# Reshaping a minibinder against a DUF4440 protein

The target is a DUF4440 domain-containing protein from Rhizorhabdus.

Target sequence: MDEQSLIAAEHRRRRLSVEGDAAGLEAMMADGFYYAHLNGLTDDRESYLARIRAGEVHYTTMTAHDLDAHLIGSAGWIRGVSRVGYRRPDTGEEGLAETLFLSVWAHEDGGWRIAAYASTQLPAQG

Starting binder sequence: SKMIKEVKKEIKKVESKLSPEKAKKYEKLFKDFLENDPKGAKLRKKTVSEITSLKERQYFLDLHALLIILFIVEKKEN

The two are predicted to dock like this:
């Protein structure tokens, strides 16, 4: 396992999210997974997957750039800038947001599983 | 264990790049967050909004990640 495989796992998670592939996402999530949203709410593994399966939001894009990946033992983390485009099916509302993100990963039996994701406001630009 | 020691060493390395007051504040914040999510998430949002330096936000995120990893590894071994 190396930094390139860790970065690839983050990009794959983002592709699966845009595709709405809940089964694919479930297969790469750790049991203790949590997602800390920008608004201060938190999902666990089950509540996050339930929201994906329910189609509460449709992701139109979910790219990442300015990535710094770090490895430690059988774990790793990535920080960077996330760019998310979405549409709410019930209202047709669309949005686009950029955040500073953190993803935390564990390497288990030949594959990366995501253990946590957190979104943070980008600093104000001068 | 070997991994716990390695993670703790890396935590101290990141904390050395912060003031002692900030290192203590952020460590308490993330431990509370890992134990009781709803209140920790609001405090995390408030705390990060007060950090204007990109470099300091990066240290904040690195510390958060390492404490998550420590929590996971300690739980598996205990």
């Amino acid at each position: 396992m190396d930094e390139q495989s860790l970065i690839a796992a983050e990009h794959r998670r983002r592709r699966l999210s845009v595709e709405g592939d809940a089964a694919g996402l479930e297969a790469m999530m750790a049991d203790g997974f949590y997602y800390a949203h920008l608004n201060g709410l938190t999902d666990d593994r089950e509540s996050y997957l339930a929201r994906i399966r329910a189609g509460e939001v449709h992701y139109t894009t979910m790219t990442a750039h300015d990535l710094d990946a770090h490895l430690i033992g059988s774990a790793g983390w990535i920080r960077g800038v996330s760019r998310v485009g979405y549409r709410r099916p019930d209202t047709g509302e669309e949005g686009l947001a950029e955040t500073l993100f953190l993803s935390v990963w564990a390497h288990e039996d030949g594959g990366w599983r995501i253990a946590a994701y957190a979104s943070t406001q980008l600093p104000a630009q001068g | 264990s070997k991994m716990i020691k390695e993670v703790k060493k890396e935590i101290k390395k990141v904390e050395s790049k912060l003031s002692p007051e900030k290192a203590k504040k952020y460590e308490k914040l993330f431990k509370d967050f890992l134990e009781n999510d709803p209140k920790g998430a609001k405090l995390r949002k408030k705390t990060v909004s007060e950090i204007t330096s990109l470099k300091e936000r990066q240290y904040f995120l690195d510390l958060h990640a390492l404490l998550i990893i420590l929590f996971i590894v300690e739980k598996k071994e205990n």

All structures and binding outcomes here are a model's in silico predictions, not measurements.

## 1. Asp62Lys

The first candidate carries Asp62Lys in the binder's fourth helix, and the predicted effect is strongly negative. Asp62 rests against the target's Trp77 and Arg79, with a hydrogen bond to the first and a salt bridge to the second. Lysine keeps only the packing on Trp77, and its long, positive side chain probably makes a poor neighbour for the arginine. The starting design remains the parent, the best design so far.

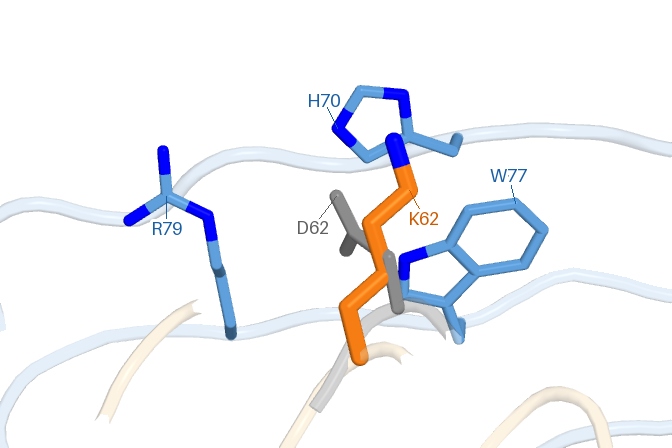
Asp62Lys beside target His70, Trp77 and Arg79, with the old side chain gray, the new one orange and target residues blue. The close-ups each come from a single predicted structure, whose polar contacts are dashed; the discussion ignores those that don't recur across predictions.

## 2. Asp62Gln and Lys76Met

With Asp62Gln and Lys76Met, both in helix 4, the binder ranks far lower. The model cannot place it reliably, so its contacts are unknown. Both substitutions remove a charge that pairs with the target, at Arg79 and Glu108 respectively, but their effects cannot be separated. Neither is kept.

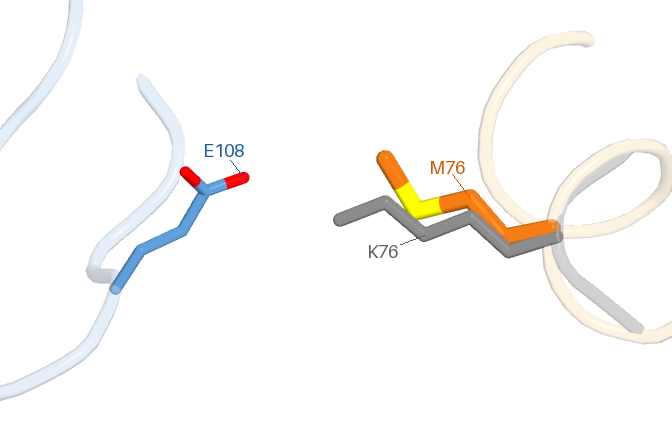
Lys76Met near target Glu108, with the candidate laid onto the parent's pose.

## 3. Leu34Val and Ile69Glu

Pairing Leu34Val in helix 2 with Ile69Glu in helix 4 underperforms badly in silico. The shorter valine loses hold of target Tyr34. Glu69 still touches target Ala75 and Val104 and adds a hydrogen bond to the Gly76 backbone, but gives up isoleucine's contact with Trp77. Burying a charge in this greasy patch may be costly, though the valine could also contribute. The parent stands.

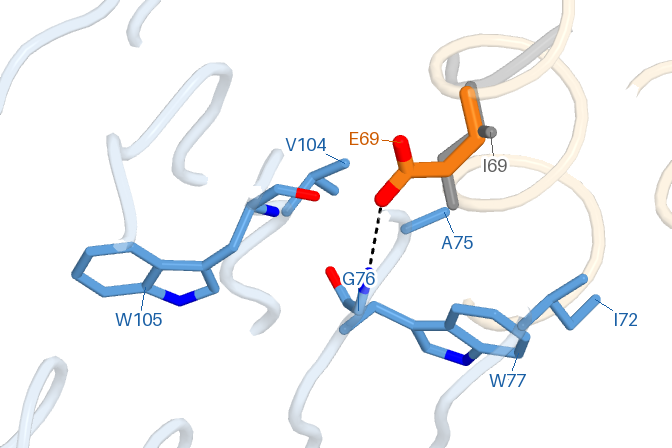
Ile69Glu among target Ile72, Ala75, Gly76, Trp77, Val104 and Trp105.

## 4. Glu6Asp

Glu6Asp, in helix 1, leaves the ranking essentially unchanged. Glutamate lies against target Ile72, while aspartate, one carbon shorter, only grazes it. That contact seems to matter little, and the parent keeps Glu6.

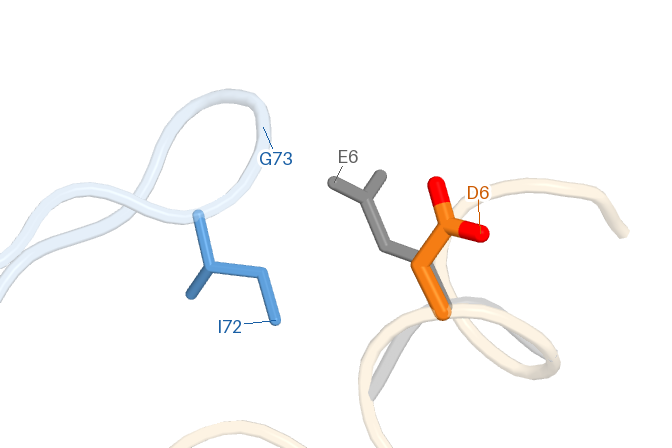
Glu6Asp next to target Ile72 and Gly73.

## 5. Lys45Gln

Lys45Gln, in helix 3, is expected to help. The lysine merely brushes target Leu38, Asn39 and Gly40. Glutamine settles against Leu38 and forms hydrogen bonds to the target backbone at His37 and Ser119. Elsewhere, binder Arg57 gains a bond to the backbone of target Leu122.

An amide can both donate and accept hydrogen bonds, whereas lysine only donates, which may explain why glutamine suits this exposed backbone. This candidate becomes the parent.

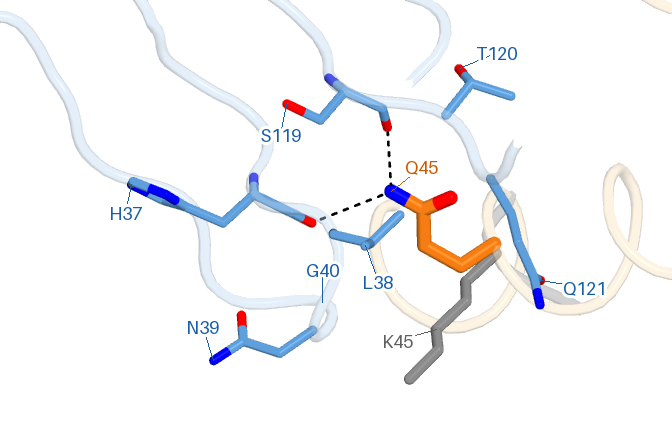
Lys45Gln with target His37 to Gly40 and Ser119 to Gln121.

## 6. Arg57Gln and Leu66Tyr

Two helix 4 substitutions, Arg57Gln and Leu66Tyr, together rank lower than the new parent. Gln57 stays against target Leu100 and Pro123 but loses arginine's bonds to the backbone of Gln121 and Leu122. Tyr66 preserves leucine's packing on target Trp77, adds a hydrogen bond to it and reaches Ile72. The lost backbone bonds may outweigh those gains, or the larger ring may fit poorly. Both are dropped.

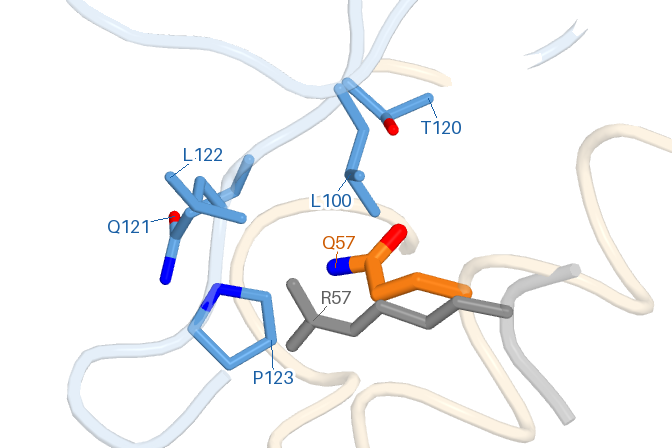
Arg57Gln with target Leu100 and Thr120 to Pro123.

## 7. Asp37Ile and Ile68Val

For Asp37Ile in helix 3 with Ile68Val in helix 4, the predicted effect is positive. Asp37 has no lasting contact with the target, whereas isoleucine lies against its Tyr34 and Thr42. Val68 holds on to target Val104 but no longer reaches Tyr34 or Ala116.

New hydrophobic packing at position 37 is a plausible source of the gain, although neither substitution is tested alone. Both join Gln45 in the parent.

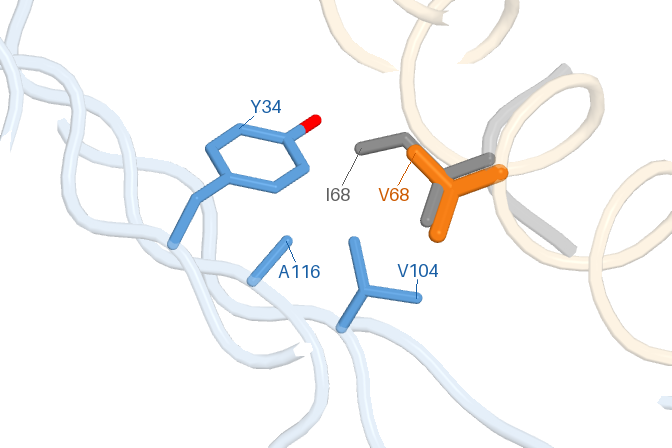
Ile68Val with target Tyr34, Val104 and Ala116.

## 8. Ala41Glu and Arg44Thr

Combining Ala41Glu and Arg44Thr in helix 3 is expected to hurt. Position 41 trades its contact with target Gly40 for one with Ala36, and the short threonine loses arginine's hydrogen bond to target Thr120. Binder Ile37 also slips off target Thr42. Either the lost reach or the added charge could be responsible, and the parent is retained.

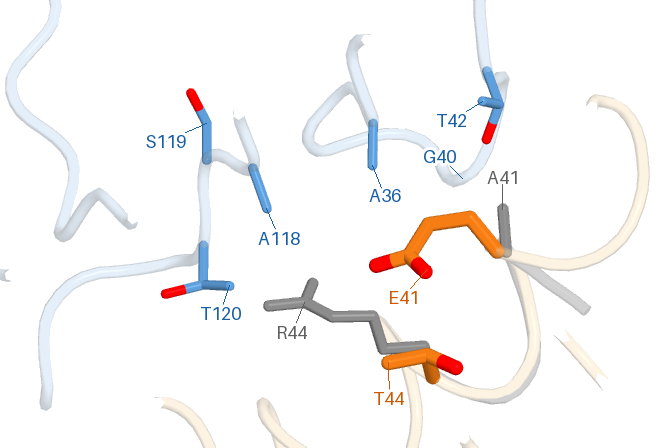
Ala41Glu and Arg44Thr with target Ala36, Gly40, Thr42 and Ala118 to Thr120.

## 9. Asp62Val

Back in helix 4, Asp62Val underperforms the parent in silico. Valine still leans on target Trp77 but cannot hydrogen-bond to it, and the contact with Arg79 disappears. Packing alone is apparently not enough here, so Asp62 stays.

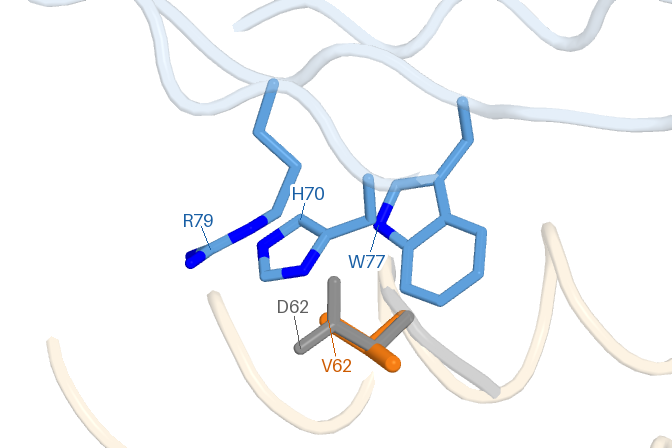
Asp62Val beside target His70, Trp77 and Arg79.

## 10. Ser49Trp and Leu61Phe

The candidate with Ser49Trp in helix 3 and Leu61Phe in helix 4 ranks lower. Where serine skims target Gln121, tryptophan rests on Thr120. Phe61 keeps leucine's contacts with target Arg79, Leu100 and Leu102 and extends to Phe101 and Thr120. Both rings touch more of the target, so the contacts do not readily explain the decline. Neither carries forward.

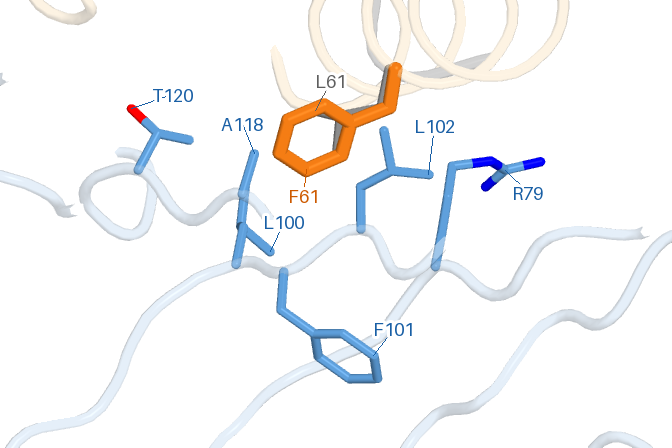
Leu61Phe among target Arg79, Leu100 to Leu102, Ala118 and Thr120.

## 11. Gln45Tyr

Gln45Tyr, in helix 3, has a negative predicted effect. Glutamine's bonds to the target backbone, at Leu38 and Ser119 in this parent, give way to packing against Ala118 and Thr120. Binder Arg44 also loses its bond to target Thr120. With both lysine and tyrosine ranking below it, the amide appears well matched to this site, and Gln45 remains.

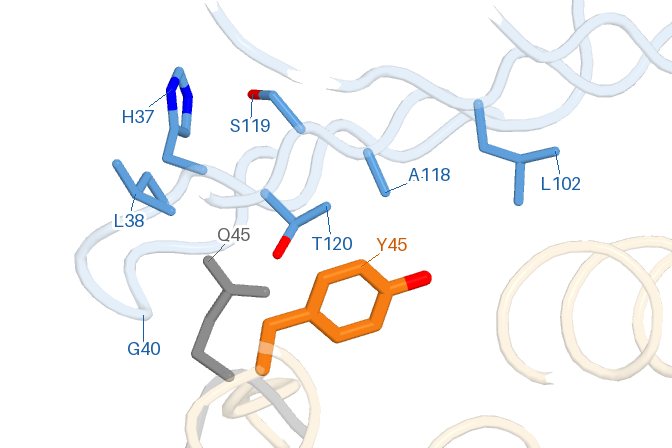
Gln45Tyr with target His37, Leu38, Gly40, Leu102 and Ala118 to Thr120.

## 12. Arg44Ser and Val68Trp

Arg44Ser in helix 3 and Val68Trp in helix 4 jointly underperform in silico. Serine hardly reaches target Thr120, so the hydrogen bond is lost. Trp68 adds target Tyr34 and Ala116 to valine's contact with Val104, while the binder's Phe33 and Leu34 both come off that tyrosine. The bulky ring may displace helix 2, though the missing arginine could matter as much. The parent is unchanged.

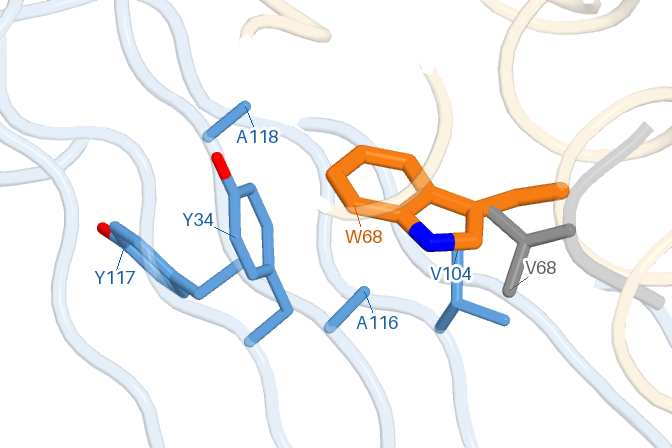
Val68Trp with target Tyr34, Val104 and Ala116 to Ala118.

## 13. Glu6Ala and Ala41Val

Glu6Ala in helix 1 plus Ala41Val in helix 3 ranks about level with the parent. Ala6 largely lets go of target Ile72. Val41 keeps the contact with target Gly40 and adds Ala36 and Thr42, but binder Ile37 loses Thr42 in turn. Packing may simply be redistributed, and neither substitution is adopted.

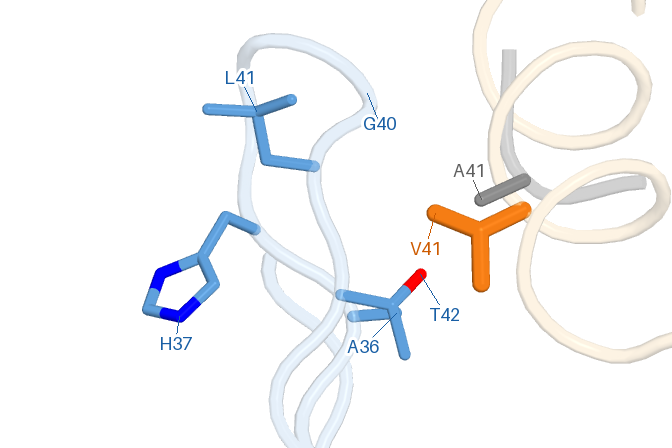
Ala41Val with target Ala36, His37 and Gly40 to Thr42.

## 14. Ala65Leu

Ala65Leu, in helix 4, is expected to hurt severely. In the parent, alanine's methyl group sits against target Trp77 and Leu102. With leucine, the model finds no dependable binding arrangement. The likeliest reading is that the helix lies too close to the target's strands to fit a larger side chain. Ala65 is kept.

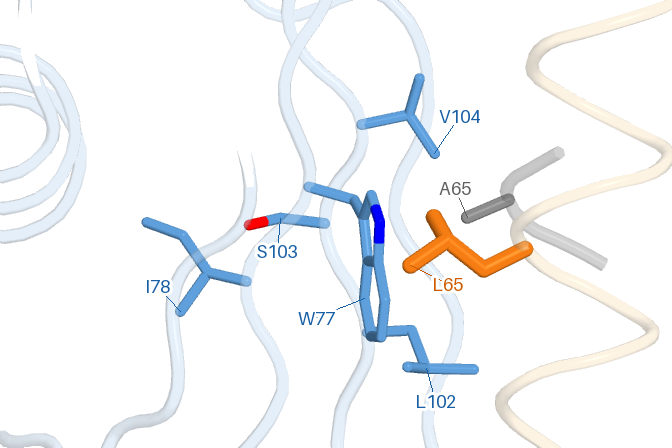
Ala65Leu with target Trp77, Ile78 and Leu102 to Val104.

## 15. Asp62Asn

The predicted effect of Asp62Asn, in helix 4, is roughly neutral. Asparagine gives up the salt bridge, yet packs against and hydrogen-bonds to both Trp77 and Arg79 of the target. This suggests that aspartate's size and hydrogen bonding matter more than its charge. The parent retains Asp62.

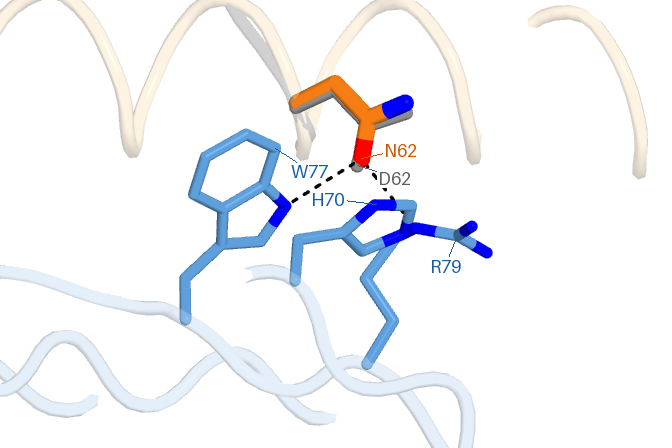
Asp62Asn beside target His70, Trp77 and Arg79.

## 16. Pro38Glu and Leu54Phe

Introducing Pro38Glu in helix 3 and Leu54Phe in helix 4 makes little difference to the ranking. Position 38 only brushes target Thr42 either way. Phe54 loses leucine's contacts with target Leu100 and Pro123, which hints that they are dispensable. Neither substitution is taken up.

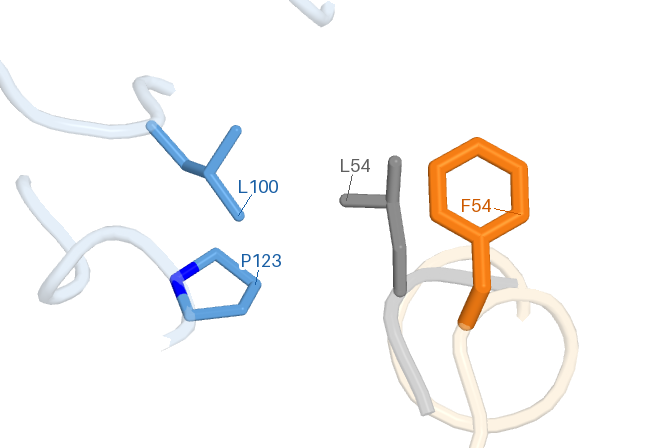
Leu54Phe near target Leu100 and Pro123.

## The final design

The best design is candidate 7, carrying Asp37Ile, Lys45Gln and Ile68Val. It ranks far higher than the starting binder, and its interface is predicted with confidence.

Final binder sequence: SKMIKEVKKEIKKVESKLSPEKAKKYEKLFKDFLENIPKGAKLRQKTVSEITSLKERQYFLDLHALLVILFIVEKKEN

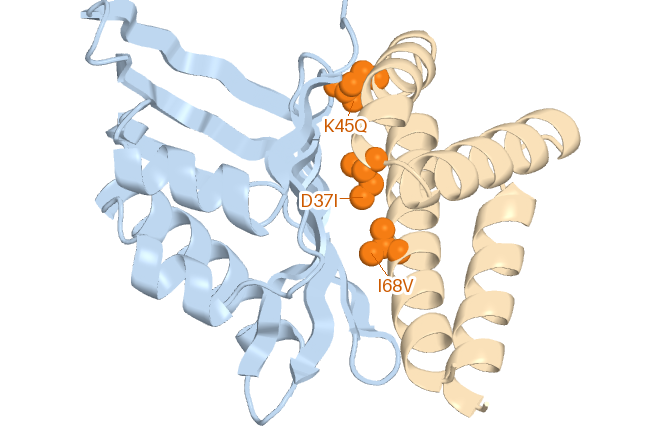
The final complex, with the target pale blue, the binder pale orange and the side chains from Asp37Ile, Lys45Gln and Ile68Val as orange spheres.

## What this target wants from a binder

The predictions favor a close fit between helix 4 and the target's strands. Binder Leu61, Ala65, Leu66, Val68 and Ile69 cover a hydrophobic surface built around target Trp77, Leu100, Leu102 and Val104. Position 65 appears to need a very small side chain. Position 62 does best with a short polar one, aspartate or asparagine, that engages both Trp77 and Arg79 on the target.

In helix 3, they favor glutamine at 45 to bond with the target backbone, and probably a hydrophobic residue at 37 against target Tyr34 and Thr42. The binder's hydrogen-bonding Arg44 and Arg57 look worth keeping, though they are only replaced in paired substitutions. Binder positions 6, 38 and 54 seem tolerant.

The predictions argue against leucine at 65, lysine or valine at 62, and tyrosine at 45. Less certainly, they disfavor a charge at 69 and large aromatic rings at 49, 61, 66 or 68: every candidate carrying one of those rings ranks lower, even though the ring itself touches more of the target.